# Shaping an antibody interface against a BlaI/MecI/CopY regulator

The starting design is an antibody Fv set against a BlaI/MecI/CopY family transcriptional regulator from Peptostreptococcaceae.

Target sequence: MNFNIKRLPDGEFSIMKIIWGLNPPITTHDISQSSNFDVNLKPQTVLTILARLTEKGFLTSERKGKERLYTPIISEKEYLDIETGDFLHRYSGNSMGSLIKTLCNESKLTKQDLDDLKIWFSKKE

Starting design: VH: QVQLVESGGGLVKPGGSLRLSCAASGFTFSDYVMNWVRQAPGKGLEWVGRIITYGRRVTTDHAAPVKGRFAISRDDSENTLYLQMNSLKTEDTAVYYCTTTEIDDDDDLPLAFQVWGQGTMVTVSS VL: DIQMTQSPSSLSASVGDRVTITCRAGQSIELLLNWYQQKPGKAPKLLIYAADNLASGVPSRFSGSGSGTDFTLTISSLQREDFATYYCQQALAGHSFGGGTKVEIK

Modelled complex:
Amino acid sequence: MNFNIKRLPDGEFSIMKIIWGLNPPITTHDISQSSNFDVNLKPQTVLTILARLTEKGFLTSERKGKERLYTPIISEKEYLDIETGDFLHRYSGNSMGSLIKTLCNESKLTKQDLDDLKIWFSKKE
Amino acid sequence: QVQLVESGGGLVKPGGSLRLSCAASGFTFSDYVMNWVRQAPGKGLEWVGRIITYGRRVTTDHAAPVKGRFAISRDDSENTLYLQMNSLKTEDTAVYYCTTTEIDDDDDLPLAFQVWGQGTMVTVSS
Amino acid sequence: DIQMTQSPSSLSASVGDRVTITCRAGQSIELLLNWYQQKPGKAPKLLIYAADNLASGVPSRFSGSGSGTDFTLTISSLQREDFATYYCQQALAGHSFGGGTKVEIK
Repeated sequence: MNFNIKRLPDGEFSIMKIIWGLNPPITTHDISQSSNFDVNLKPQTVLTILARLTEKGFLTSERKGKERLYTPIISEKEYLDIETGDFLHRYSGNSMGSLIKTLCNESKLTKQDLDDLKIWFSKKE
Repeated sequence: QVQLVESGGGLVKPGGSLRLSCAASGFTFSDYVMNWVRQAPGKGLEWVGRIITYGRRVTTDHAAPVKGRFAISRDDSENTLYLQMNSLKTEDTAVYYCTTTEIDDDDDLPLAFQVWGQGTMVTVSS
Repeated sequence: DIQMTQSPSSLSASVGDRVTITCRAGQSIELLLNWYQQKPGKAPKLLIYAADNLASGVPSRFSGSGSGTDFTLTISSLQREDFATYYCQQALAGHSFGGGTKVEIK
């Protein structure tokens, strides 16, 4: 069974990161007021990104007067779980220990990340 | 060769039900958002609805005149799109087309219907 | 949910004429407008996407312009095979169509 798991382009992902941090329903004004918003993005570019995200099933929208209200369908956790699963599938032939060692060697895991993993593993009885 | 073929049209009485099928070939079916568009005889095009999949999540969206009466589904193992039409009205008489938009990793996604079937005629009459 | 108003509803023109067809959206749709050609008894065919991008295999005499709410399809020199009905379609929220413009050859 084949599922659509295509990753988001960087521009679409950055807008979703903002949306996932807001309380629905969300307007384009709410997005533009976020501290993470790229102030160089034009309003027409933001609307195009929102239309693409809607076509990809990440958002729904409804009309409110002259504005549109957006609501996320796919959660940040759901998206990242899918992206992580796709990465692990492509990381064939390697153990999880090898992956963790690589992430540590590249300074990709913080001390907090390691402590969280230790706690999680201690609960796996 | 990319191809969409609708089937299942016919004559049905008002209040009846009918299920349309759209067989897809020549592409990876899961890479496409599938849509139904209809056209009453001598009239313009009218969007009916769509089905979107991401991971295991399935989302459908329908035009107001058919909401609650029509249901869109898909079977990716059979590369087939379905339109279940219930509580049919004479106003539902039309040629029904299936059509697609592509899902892809690029910022260039054309939000447009590039591939169309030939259509199947549904007549709702006493 | 976005109303699309297309004009004229029909027109007659001669081979070689410059033809323009307009489409107005009920709210700003930026560049998210497509144009289709439909000949009698056939499925529609994509001509223009995202306001001004020519679809593959479409002759260069077709062009699109506009943004926001007002859009134009232009045929620079009408050919006999351009006898058809033309539809605009918004892609911001759902996929509503304009009412169509029938182009008849004199």

Residues marked HC or LC belong to the antibody's heavy or light chain, numbered sequentially along each; unmarked residues are the target's. All structures and outcomes here are computed, not measured.

CDR-H2 lies against the target's N-terminal loop and a hydrophobic patch around Phe58, Ile74, Tyr79 and Ile82. CDR-H3 covers the helix bearing Arg52, Glu55 and Lys56. The light chain meets Leu47, Thr48 and the strand residue Arg68. Each round alters the current lead, initially this design.

## Round 1

Problem: Does the LC Ala93Glu variant hold the target more tightly?

Solution: Seemingly not; its predicted grip loosens sharply. This CDR-L3 position keeps touching Arg68 and adds a salt bridge, but LC Gln27 loses its hydrogen bond to that arginine, and CDR-H3 loses contacts with Asn4 and Arg52. The new charge pair apparently costs more than it brings.

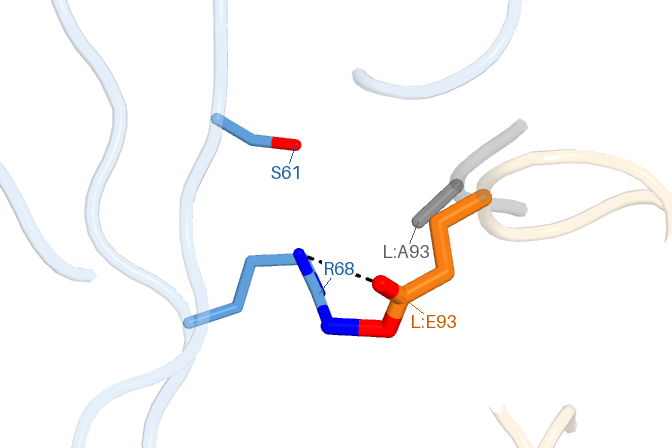
LC Ala93Glu near Ser61 and Arg68, with the old side chain gray, the new one orange and target residues blue. Only one of the repeated predictions is pictured each time, with dashes for its possible hydrogen bonds; the description keeps to bonds found in a majority of the models.

## Round 2

Problem: What consequence does HC Leu111Ile have for binding?

Solution: Essentially none is predicted. Both isomers rest against Ala51, Arg52 and Glu55, suggesting that this CDR-H3 site accepts either shape, although HC Ile103 leaves Asn4. The current lead stays.

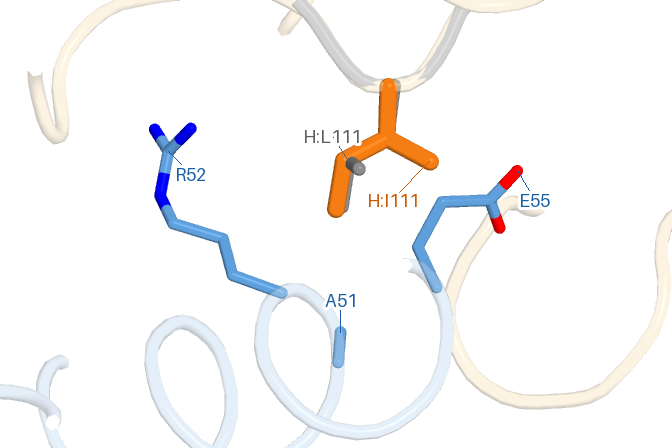
HC Leu111Ile with Ala51, Arg52 and Glu55.

## Round 3

Problem: Does HC Asp108Pro give the target a stronger partner?

Solution: No, a weaker one is predicted. Either residue only grazes Arg52, but contacts with Phe3 and Asn4 disappear elsewhere. Proline may constrain CDR-H3 unfavorably; the local contacts offer no explanation.

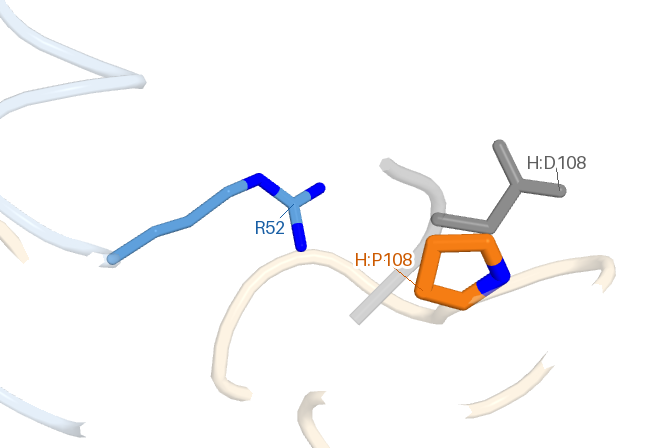
HC Asp108Pro beside Arg52.

## Round 4

Problem: What is the binding outcome of HC Ile52Val?

Solution: A predicted improvement. The shorter CDR-H2 side chain keeps Lys56 but releases Gly57, and HC Tyr54 loses its hydrogen bond to the Lys6 backbone. These losses do not explain the gain, though less bulk may let the loop settle better. This variant becomes the current lead.

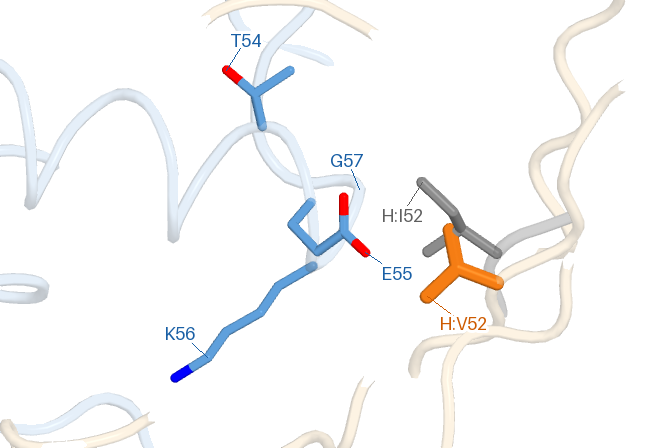
HC Ile52Val with Thr54, Glu55, Lys56 and Gly57.

## Round 5

Problem: What do HC Ser30Gly, Thr53Ser and Tyr54Asp together do to binding?

Solution: They greatly weaken predicted binding. The antibody sits differently, and these positions lose their hold on the N-terminal loop and hydrophobic patch. A charged aspartate seems ill suited to that patch, but the substitutions cannot be judged separately.

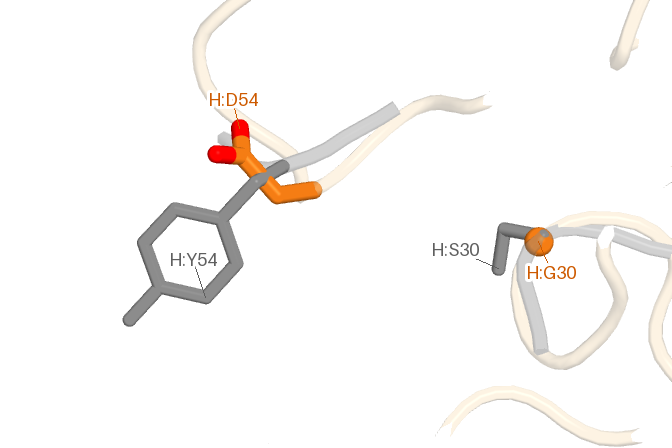
HC Tyr54Asp and Ser30Gly, with the old binder overlaid on the new pose and no target residue near enough to draw.

## Round 6

Problem: Are HC Thr53Ser, Thr101Ser and Asp108Leu likely to reinforce the interaction?

Solution: No, they are predicted to undermine it severely. In the current lead, HC Thr53 makes a backbone hydrogen bond to Asn4, and HC Thr101 bonds to Glu55. The variant has no reliable placement, so the cause is unresolved.

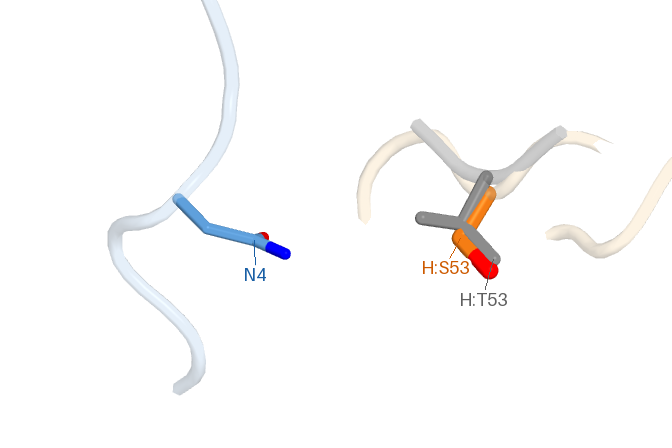
HC Thr53Ser beside Asn4.

## Round 7

Problem: Does the variant with HC Arg56Pro, Asp108Ser and Leu109Trp hold on more tightly?

Solution: Seemingly not; its predicted grip stays similar. Tryptophan keeps the backbone bond to Arg52 and spreads across Arg52, Glu55 and Lys56. Proline retains Phe3 and adds Ile82, while serine makes no lasting contact. CDR-H2 loses Asn4, perhaps cancelling the gains, and the current lead stays.

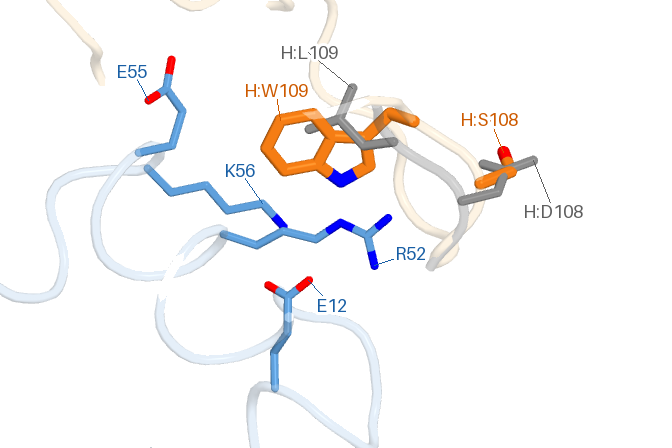
HC Leu109Trp and Asp108Ser with Glu12, Arg52, Glu55 and Lys56.

## Round 8

Problem: What consequence do HC Asp31Trp, Arg50Tyr and Arg57Tyr have for binding?

Solution: Predicted binding becomes much weaker. The substitutions remove salt bridges to Lys6, Glu55 and Glu78, respectively, and the pose shifts. Tryptophan lies along Asn4 to Lys6 and HC Tyr57 touches Ile74 and Glu78, but aromatic contact apparently cannot replace the charge pairing.

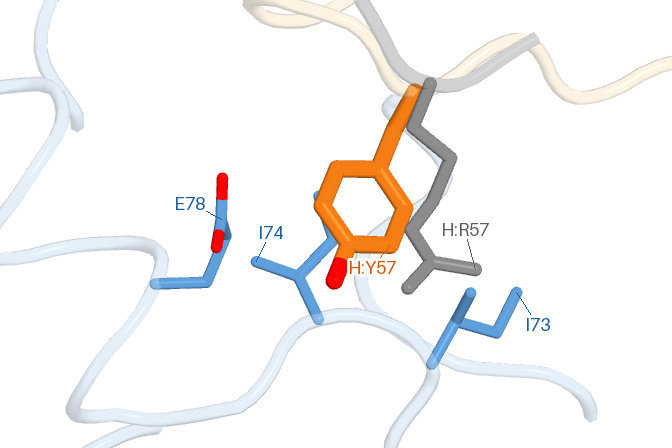
HC Arg57Tyr with Ile73, Ile74 and Glu78.

## Round 9

Problem: Do HC Val33Gln, Arg50Tyr and Asp107Phe make a stronger partner?

Solution: No, a far weaker one is predicted, with no dependable pose. HC Val33 and HC Arg50 both meet Glu55 in the current lead, while HC Asp107 bonds to Arg52. Disturbing the hold on this helix is a plausible cause.

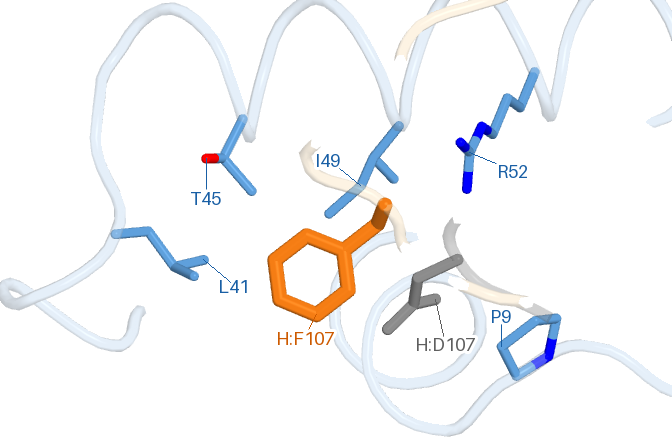
HC Asp107Phe with Pro9, Leu41, Thr45, Ile49 and Arg52.

## Round 10

Problem: What is the binding outcome of HC Arg50Ala, Val52Leu and Arg57Lys?

Solution: A large predicted reduction, and the complex cannot be modelled with confidence. Alanine cannot pair with Glu55, leucine adds bulk beside Lys56, and lysine keeps the charge that faced Glu78. Losing HC Arg50 is a recurring suspect, though never tested alone.

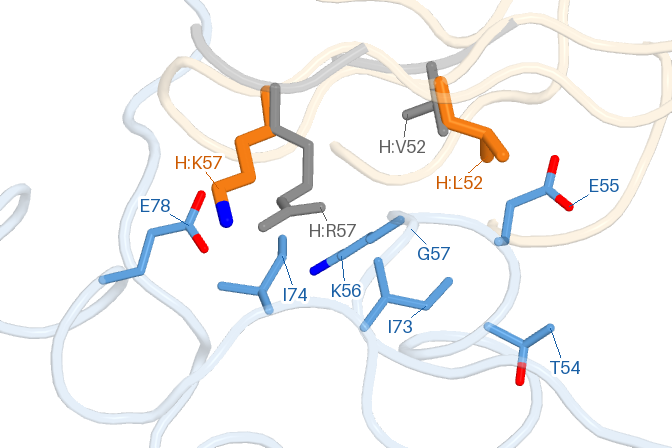
HC Arg57Lys and Val52Leu, overlaid on the earlier pose, near Lys56, Gly57, Ile74 and Glu78.

## Round 11

Problem: What does HC Gly55Leu do to binding?

Solution: It weakens predicted binding. Leucine reaches Ile5, Phe58, Tyr79 and Ile82, but the backbone bonds from HC Gly55 and HC Thr53 to Asn4 vanish, and HC Tyr54 loses Asn4 and Ile82. A side chain here seems to disturb the loop's fit.

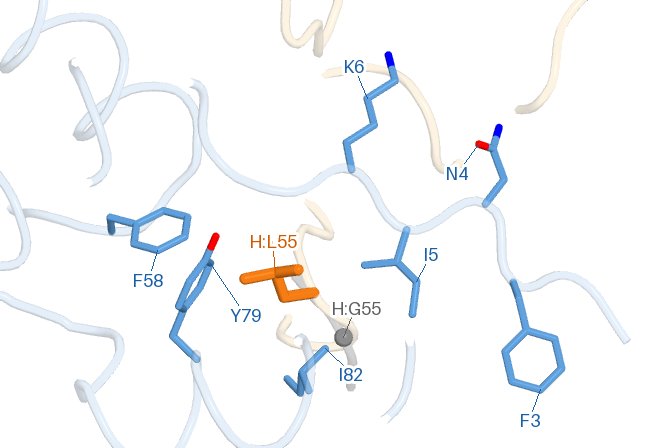
HC Gly55Leu with Asn4, Ile5, Phe58, Tyr79 and Ile82.

## Round 12

Problem: Are HC Gly55Ala, HC Asp107Asn and LC Ala93Pro likely to reinforce the interaction?

Solution: No, they are predicted to undermine it. Alanine touches Ile82, asparagine trades Arg52 for the Asn4 and Arg7 backbones, and proline adds Thr54 and a backbone bond to Arg68. CDR-H2 again loses its Asn4 bonds, and the Lys6 salt bridge breaks. This fits a preference for glycine without isolating it.

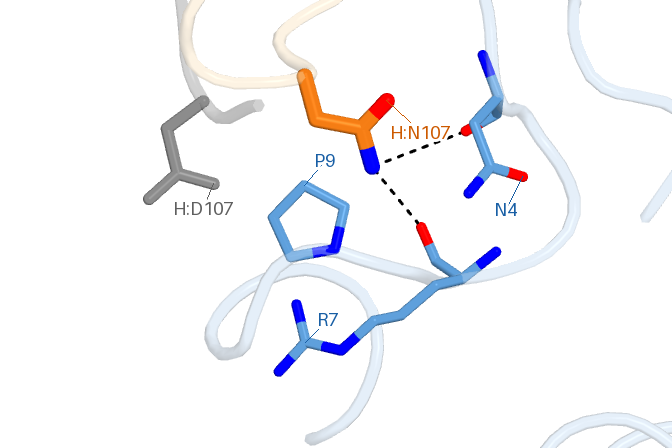
HC Asp107Asn near Asn4, Arg7 and Pro9, with the old binder overlaid on the new pose.

## Round 13

Problem: Does the HC Tyr54Leu variant hold the target more tightly?

Solution: Seemingly not; its predicted grip loosens. Leucine retains Phe58 and Ile74 but misses Asn4, Ile5, Tyr79 and Ile82, and nearby polar links to Asn4 and Lys6 go too. It is probably too small to span the patch.

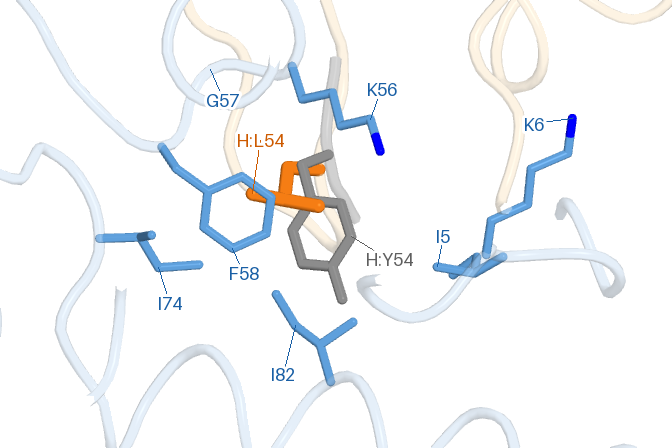
HC Tyr54Leu with Ile5, Phe58, Ile74 and Ile82.

## Round 14

Problem: What consequence does HC Tyr54Phe have for binding?

Solution: Predicted binding becomes weaker. The ring keeps the hydrophobic patch, yet CDR-H2 loses Asn4 and Phe3. The hydroxyl may help position the loop, although it shows no steady hydrogen bond in the current lead.

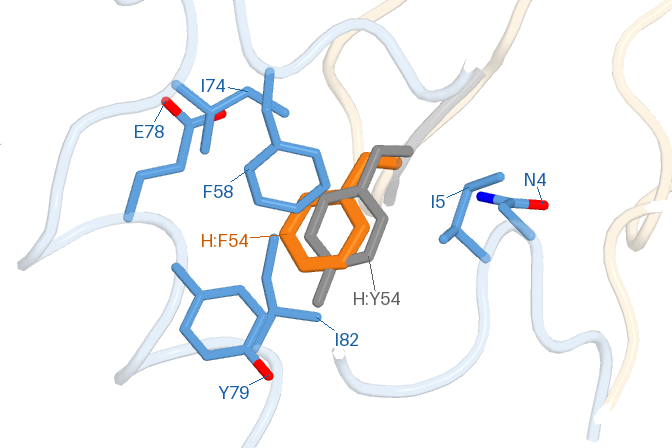
HC Tyr54Phe with Asn4, Ile5, Phe58, Ile74, Tyr79 and Ile82.

## Round 15

Problem: Do HC Val33Arg, HC Leu109Tyr and LC Glu30Leu make a stronger partner?

Solution: No, a much weaker one is predicted. The original residues meet Glu55, Arg52 and the Gln44/Leu47 surface, respectively. Arginine might crowd the groups around Glu55, but without a trustworthy pose this remains conjecture.

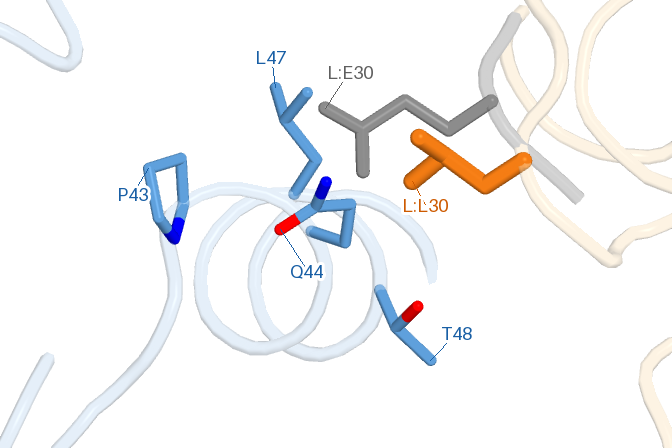
LC Glu30Leu with Pro43, Gln44, Leu47 and Thr48.

## Round 16

Problem: What is the binding outcome of HC Asp107Ile?

Solution: A predicted reduction. Isoleucine removes the like-charge encounter with Glu12, but also loses the backbone bond to Arg52 and finds no stable contact. HC Asp31 releases Lys6 as well. Aspartate's role in seating the loop seems to outweigh any repulsion.

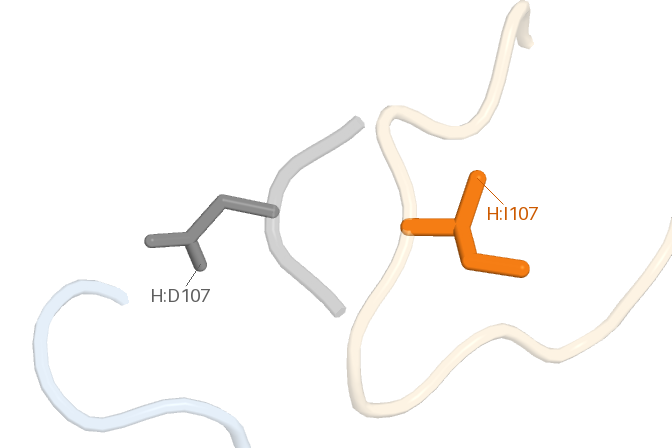
HC Asp107Ile, with the old binder overlaid on the new pose and no target residue near enough to draw.

## Round 17

Problem: What do HC Thr101Ser, LC Glu30Asp and LC Leu31Lys do to binding?

Solution: They strengthen predicted binding. Serine preserves the hydrogen bond to Glu55. In CDR-L1, aspartate keeps Leu47 but leaves Gln44, and lysine gives up leucine's slight touch on Gln44. HC Arg50 nestles against Glu55 and HC Thr59 reaches Gly57, suggesting a closer fit that no single substitution can claim. This variant becomes the current lead.

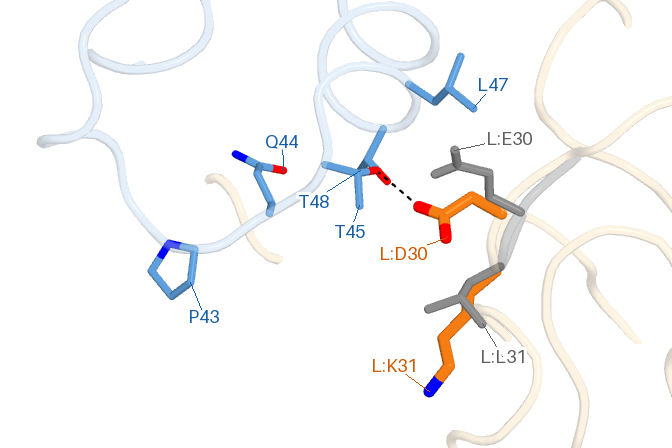
LC Glu30Asp and Leu31Lys with Pro43, Gln44, Thr45, Leu47 and Thr48.

## What this target wants

The best design carries HC Ile52Val, HC Thr101Ser, LC Glu30Asp and LC Leu31Lys. It is predicted to bind better than the start, with moderate confidence in its interface.

Final design: VH: QVQLVESGGGLVKPGGSLRLSCAASGFTFSDYVMNWVRQAPGKGLEWVGRIVTYGRRVTTDHAAPVKGRFAISRDDSENTLYLQMNSLKTEDTAVYYCTTSEIDDDDDLPLAFQVWGQGTMVTVSS VL: DIQMTQSPSSLSASVGDRVTITCRAGQSIDKLLNWYQQKPGKAPKLLIYAADNLASGVPSRFSGSGSGTDFTLTISSLQREDFATYYCQQALAGHSFGGGTKVEIK

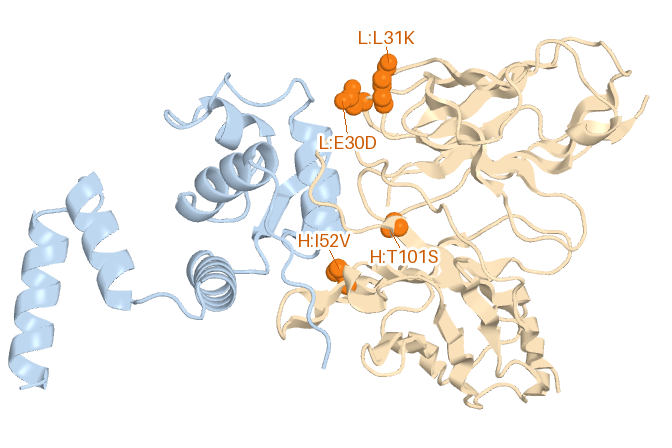
The whole final complex, with the target pale blue, the binder pale orange and side chains changed from the start as orange spheres.

The predictions favor tyrosine at HC 54 across the hydrophobic patch, glycine at HC 55 for backbone pairing with Asn4, and a compact valine at HC 52 beside Lys56. Along the helix, they favor aspartate at HC 107 near Arg52, accept leucine or isoleucine at HC 111, and keep Glu55 surrounded by HC Val33, HC Arg50, LC His95 and a small hydroxyl side chain at HC 101. The salt bridges from HC Asp31 to Lys6 and HC Arg57 to Glu78 also look worth keeping, though the evidence for these and the Glu55 partners comes from combined substitutions.

The predictions disfavor glutamate at LC 93, proline at HC 108, and trading established polar links for bulk. Modest trimming that preserves those links fares best.